# Nanobody substitutions against an HTH cro/C1-type domain-containing protein

Target, an HTH cro/C1-type domain-containing protein: MAIKTERWDAAEFLNDEEDIRLYLEAAFEDGEPAIIRAALNDVARARGMTALAKETGLSREALYKALGENGNPTLDTLVKLTRALGVRLSIAA

Starting nanobody: QVQLQESGGGLVQAGGSLRLSCTTSGRTSLYAVVSWFRQAPGEEREFVGAIAVSGRSTDYADSVKGRFTISRDNAKNTFYLQMNSLKTEDTAVYYCAAARLLEDASESSFDYWGQGTQVTVSS

Computed backbone of the complex, before any changes:
């Protein structure tokens, strides 16, 4: 079944580390939690949930729940996830 | 707070070429996708193409594939729409738009919009 052309496949847009970094940077700069969660979900799906779960030590189910529509990831989850994605959280003045 | 401004519109003969620019202002990392839309008189606004802010991934409407190319400059402040082999049906106001998330090509998915620049293709 072909995916509708109306929705973009995040894996096709987020294929290198720079794309991922810029996407996440924009979401965190925006600051709205729903935007941040959606961006992390897109990046996690593009990277592959199984691979990311292995790298973070989190279960696939935990990642799906934390990043899904009604998710609320813990600080621990965010730190592990962002590090696995090749970025680090920091405070900008 | 992303501000967008289009430029480069004008009158061109069919078969000709034109390059539009979209200049962004504000902080450099407030959007994920820049897109061009267009609207002909009496028609709904339609998607033309999009580019990820990194500049590596693009998507185009079928009606412009092979003729239009979206790119960005290395300073990351300006995005271009190169229009080649122009047709009279390409006549429209062209809008630059930016989105915070990678969703889809619908205009409701875009958070920031420019004022538009007129492109007129004469036969």
């Amino acid at each position: 079944m072909a995916i509708k052309t109306e929705r973009w496949d995040a894996a096709e847009f987020l294929n290198d580390e720079e794309d991922i970094r810029l996407y996440l940077e924009a979401a965190f700069e925006d600051g709205e939690p729903a935007i941040i969660r959606a961006a992390l979900n897109d990046v996690a799906r593009a990277r592959g949930m199984t691979a990311l779960a292995k790298e973070t030590g989190l279960s696939r189910e935990a990642l799906y729940k934390a990043l899904g529509e009604n998710g609320n990831p813990t600080l621990d989850t965010l730190v592990k996830l962002t590090r696995a994605l090749g970025v680090r959280l920091s405070i900008a003045a | 707070q992303v501000q967008l401004q289009e430029s480069g519109g004008g009158l061109v003969q069919a078969g000709g070429s034109l390059r539009l620019s979209c200049t962004t202002s504000g902080r450099t990392s407030l959007y994920a996708v820049v897109s061009w839309f267009r609207q002909a008189p009496g028609e709904e606004r339609e998607f033309v193409g999009a580019i990820a802010v990194s500049g590596r991934s693009t998507d185009y409407a079928d009606s412009v594939k092979g003729r239009f190319t979206i790119s960005r400059d290395n300073a990351k402040n300006t995005f271009y729409l190169q229009m080649n082999s122009l047709k009279t049906e390409d006549t429209a106001v062209y809008y630059c738009a930016a989105a915070r998330l990678l969703e889809d090509a619908s205009e409701s998915s875009f958070d920031y919009w420019g004022q538009g620049t007129q492109v007129t293709v004469s036969s």

The site combines the target's loop around W8 with helices bearing the hydrophobic F13, L22, Y23 and I35 and the acidic E18, D19, E29 and D30. Every structure and binding outcome here comes from computation, and none has been measured.

Numbering runs sequentially along each chain, without an antibody scheme. All substitutions are in the binder, and each candidate is compared with the working design, the best so far.

## 1. L102F and A105L

What happens when CDR3 takes L102F and A105L?

Result: The calculation strongly disfavors the pair. Binder L102 rests against target F13, L14 and Y23, and binder A105 against target W8. The candidate has no reliable pose, so crowding by the larger side chains is only an inference.

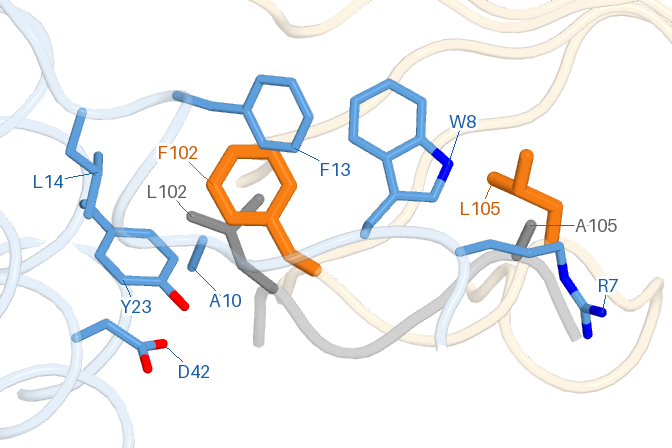
L102F and A105L are shown with old side chains in gray, new ones in orange and target residues, including W8, F13 and Y23, in blue. Throughout, dashed lines are the polar contacts of just the one model drawn; the text follows the consensus of the predictions, so the two can differ.

## 2. Y31R and A32G

How do Y31R and A32G fare in CDR1?

Result: They are heavily disfavored. Binder Y31 only grazes target A26, while binder A32 leans on target Y23. Glycine removes that methyl group and loosens the backbone, but the candidate cannot be placed with confidence, and either change could be responsible.

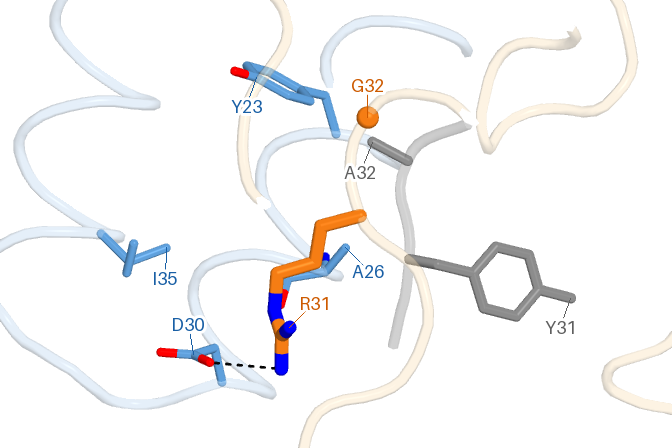
Y31R and A32G appear with target Y23, A26, D30 and I35.

## 3. L30N and R100N

What follows from L30N in CDR1 with R100N in CDR3?

Result: This candidate is disfavored, so the starting design stays. Binder L30 lies against target E29, and binder R100 contacts target I35 and forms a salt bridge with target D30. The new pose is uncertain, but neutral asparagine cannot supply that charge pairing.

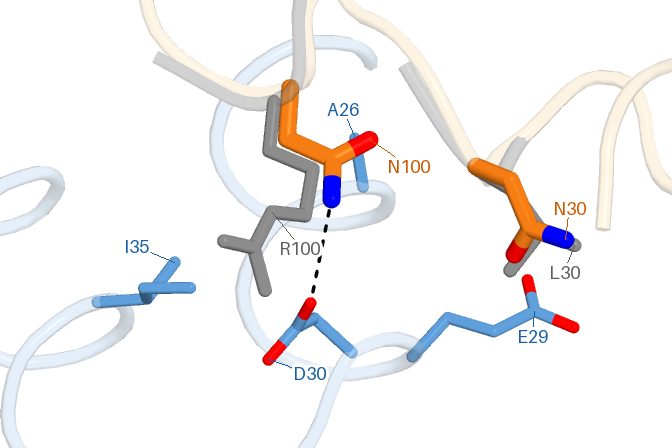
R100N and L30N are drawn with target A26, E29, D30 and I35.

## 4. L30S and R56K

How does L30S in CDR1 do alongside R56K in CDR2?

Result: The calculation strongly favors the pair, and both enter the working design. Binder S30 keeps leucine's contact with target E29 and adds target D30. Where arginine lay against target D16 and paired with its charge, lysine forms salt bridges with both D16 and E18. Binder K76 loses its own bridge to E18, while binder R27 gains a hydrogen bond to the E29 backbone. Both substitutions plausibly suit this acidic surface, and neither can take sole credit.

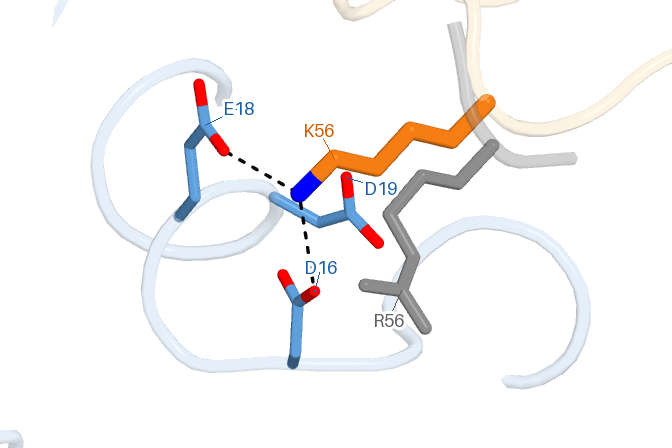
R56K is shown with target D16, E18 and D19.

## 5. D104G

What does D104G do in CDR3?

Result: It is favored and carried forward. Aspartate and glycine alike only skim target E6, R7 and W8, so the contacts do not explain the gain. Extra backbone freedom, or less negative charge facing an acidic target, may help.

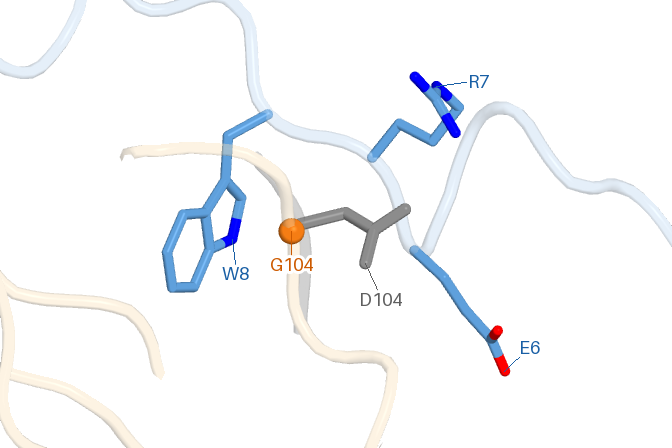
D104G appears with target E6, R7 and W8.

## 6. R27N and S30R

What comes of making R27N and S30R together in CDR1?

Result: The calculation is about neutral, and the working design stands. Binder position 27 has only marginal contact with target E29 either way. Binder R30 meets target E29 and D30 as serine does, and binder L101 picks up target Y23. Position 30 apparently has room for a long, positive side chain.

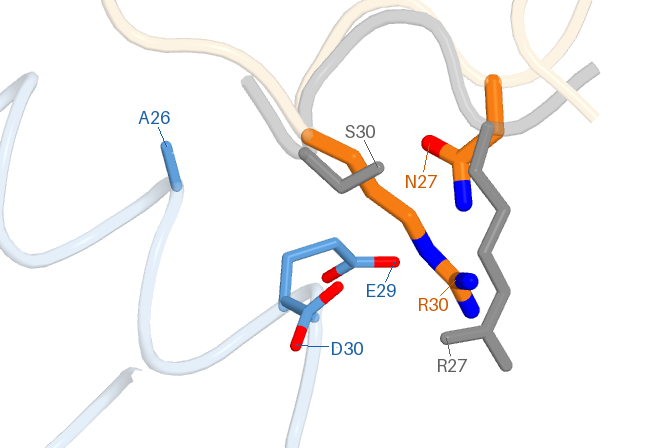
S30R and R27N are drawn with target A26, E29 and D30.

## 7. S30I and G104Y

How do S30I in CDR1 and G104Y in CDR3 compare with the working design?

Result: They are strongly disfavored. Isoleucine gives up serine's contacts with target E29 and D30 and merely brushes A26, while tyrosine hardly reaches target E6. CDR3 gains contacts with target E6 and R7, but CDR2 loses hydrogen bonds to target N15 and D19 and a salt bridge to E18. This suggests that the binder shifts at the expense of its polar contacts.

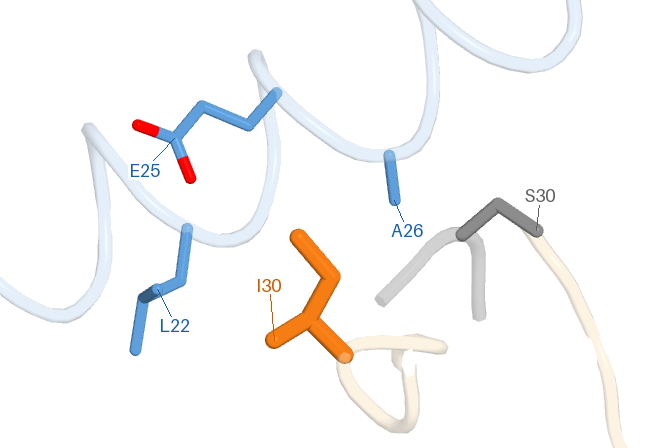
S30I is shown with target L22, E25 and A26, with the old binder overlaid on the new pose.

## 8. L101I and L102F

What is the effect of L101I and L102F, neighbors in CDR3?

Result: The calculation disfavors them by a wide margin. Binder L101 nestles against target I35, A38 and A39, and binder L102 against target A10, F13, L14 and Y23. No dependable pose emerges although both replacements are hydrophobic, so shape probably matters. L102F also occurs in candidate 1, but is never tested alone.

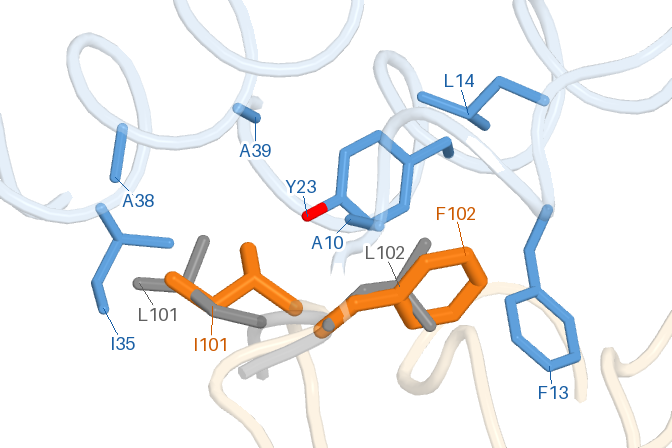
L102F and L101I appear with target residues including F13, Y23, I35 and A38.

## 9. A52Y

How does A52Y fare in CDR2?

Result: This substitution is favored and joins the working design. Alanine scarcely reaches target F13, whereas tyrosine lies against F13, D19 and Y23 and hydrogen bonds to the target backbone. It seems to fill unused space while satisfying its hydroxyl group.

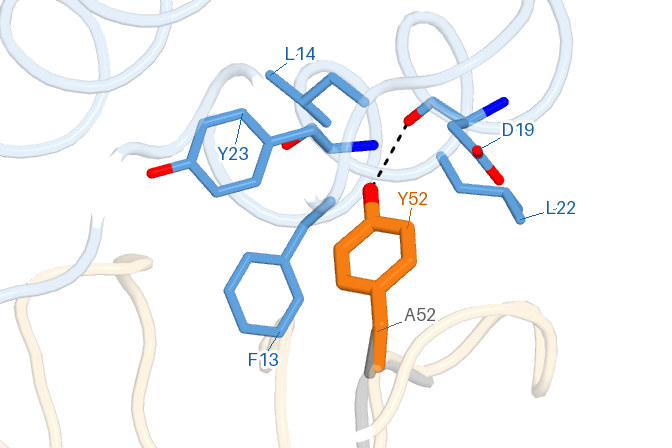
A52Y is drawn with target F13, L14, D19, L22 and Y23.

## 10. V33M and K56W

What happens with V33M in CDR1 and K56W in CDR2?

Result: The pair is strongly disfavored. Binder V33 sits against target W8, and binder K56 now forms salt bridges with target D16, E18 and D19. Tryptophan removes the positive charge and methionine may crowd W8, though there is no trustworthy pose to show which matters.

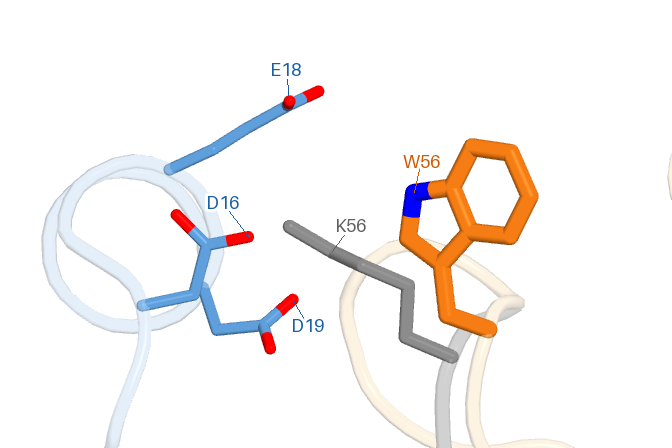
K56W is shown with target D16, E18 and D19.

## 11. S57G and R100P

How does the calculation treat S57G in CDR2 with R100P in CDR3?

Result: It disfavors them heavily and leaves the pose unresolved. Binder S57 contacts target F13 and hydrogen bonds to N15, while binder R100 engages target D30 and I35. Glycine lacks serine's hydroxyl, and proline cannot form the salt bridge to D30 and may also distort the loop.

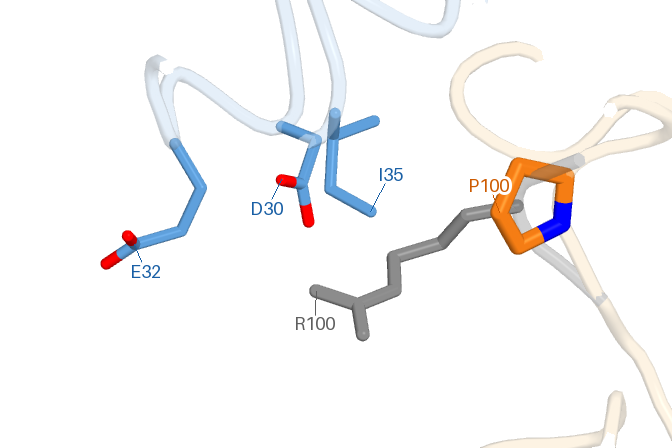
R100P appears with target D30, E32 and I35, with the variant overlaid on the earlier design's pose.

## 12. Y52N and A105R

What follows from Y52N in CDR2 and A105R in CDR3?

Result: The calculation favors the pair, and both are kept. Asparagine gives up tyrosine's contacts with target D19 and Y23, but stays against F13 and hydrogen bonds to its backbone. Binder R105 retains alanine's contact with target W8 and its backbone hydrogen bond to E6.

Elsewhere, binder V53 meets target L22 and binder K56 settles against target N15 and D16. Binder S30 leaves target D30, and binder L102 and F110 leave target W8. A closer CDR2 fit or the added positive charge could explain the gain, but the two substitutions are not tested apart.

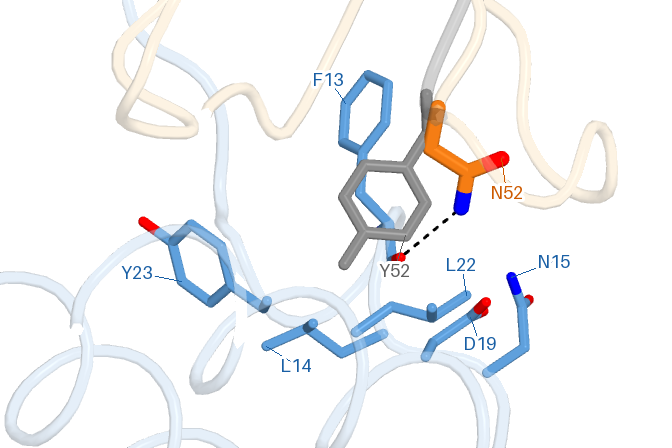
Y52N is drawn with target residues including F13, N15, D19 and Y23.

## 13. S30Y and E103V

How do S30Y in CDR1 and E103V in CDR3 perform?

Result: They are disfavored by a large margin. Tyrosine loses serine's contact with target E29 and only grazes A26. Valine makes little contact with the target loop, and the backbone hydrogen bond between binder E103 and target W8 disappears. That bond needs no particular side chain, so its loss suggests a changed loop shape or pose.

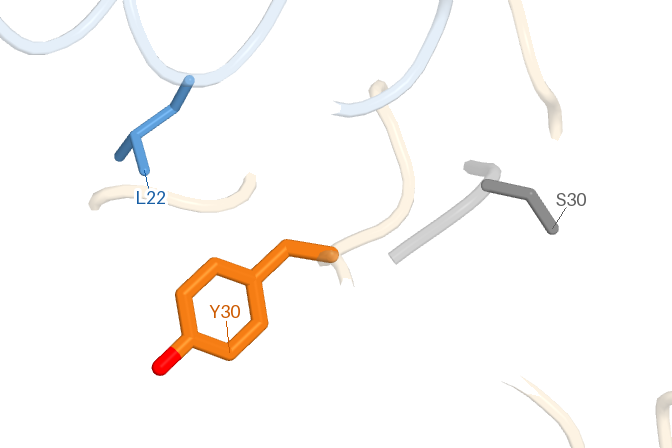
S30Y is shown with target L22, with the old binder superimposed on the new pose.

## 14. S30L and E103Y

What about S30L and E103Y at the same positions?

Result: This candidate is disfavored. Leucine still meets target E29, and tyrosine keeps the backbone hydrogen bond with target W8. Binder F110 regains W8, while binder R100 fits less closely against target D30. These small shifts do not clearly explain the outcome.

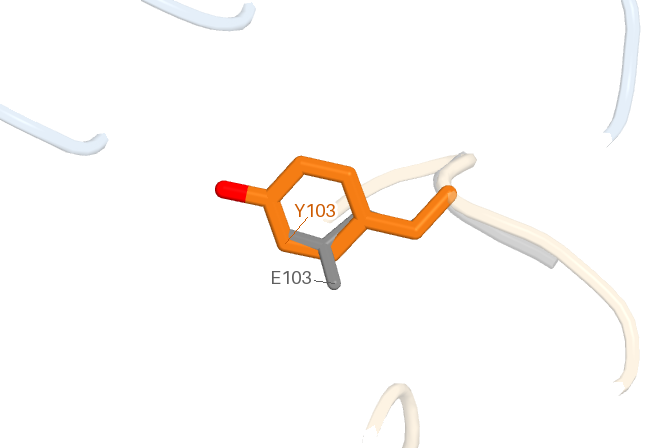
E103Y is shown with no target residue near enough to be drawn.

## 15. S54N

What does S54N do in CDR2?

Result: The calculation disfavors it. Asparagine preserves serine's hydrogen bond to target D19 and adds contact with L22. However, binder V53 loses L22, and binder K56 no longer lies snugly against target N15 and D16. The larger side chain may displace its neighbors.

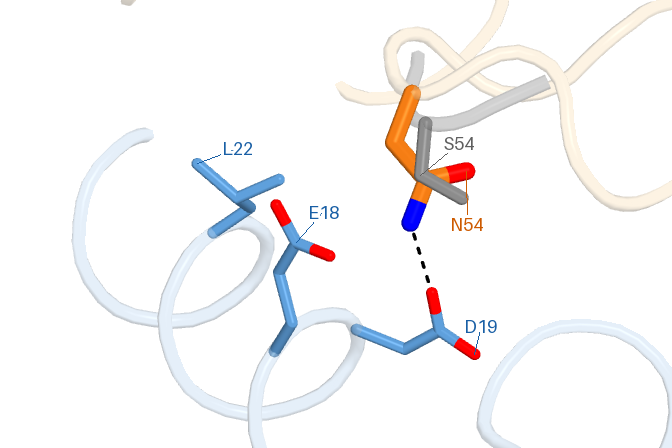
S54N appears with target E18, D19 and L22.

## 16. R27N

How does R27N fare on its own in CDR1?

Result: It is neither clearly favored nor disfavored, and arginine stays. The salt bridge with target E29 gives way to simple contact, suggesting that this charge pair contributes little.

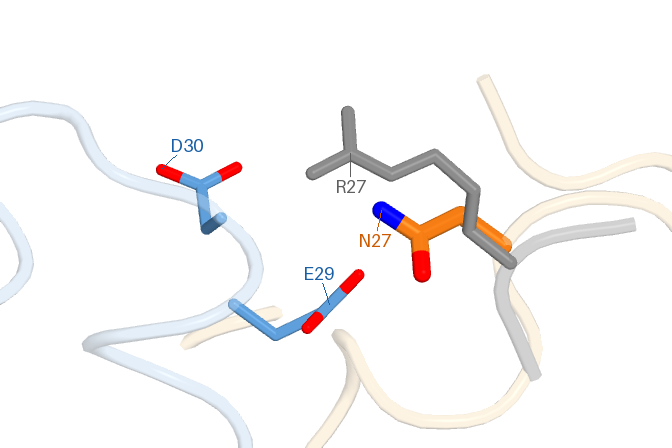
R27N is drawn with target E29 and D30.

## The best design and what the predictions favor

Candidate 12 is the best overall, and the calculation strongly favors it over the start. It carries L30S, A52N, R56K, D104G and A105R.

Final sequence: QVQLQESGGGLVQAGGSLRLSCTTSGRTSSYAVVSWFRQAPGEEREFVGAINVSGKSTDYADSVKGRFTISRDNAKNTFYLQMNSLKTEDTAVYYCAAARLLEGRSESSFDYWGQGTQVTVSS

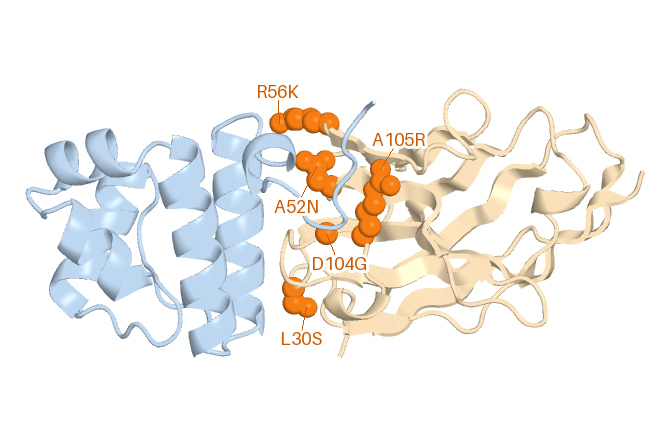
The whole final complex shows the target in pale blue and the binder in pale orange, with side chains that differ from the start as orange spheres.

The predictions favor a closely fitted hydrophobic center. Binder V33, F47, A50 and R105 surround target W8, which also hydrogen bonds with binder D59 and the backbone of binder E103. Binder L101 and L102 cover the target's helical patch that includes F13, Y23 and I35, with binder A32 also against Y23.

Around this center, they favor positive and compact polar side chains. Binder K56 pairs with target D16, E18 and D19, and binder R100 with target D30, while the charge at binder position 27 seems dispensable. The preferred binder has serine at 30, 54 and 57, although arginine appears tolerated at 30, and glycine at 104. Position 52 does best with a hydrogen-bonding side chain that reaches target F13.

The predictions argue against asparagine at binder position 54. Less certainly, because the evidence comes from paired substitutions, they also argue against reshaping the CDR3 leucines, removing the charge at 56 or 100, and placing a hydrophobic side chain at 30.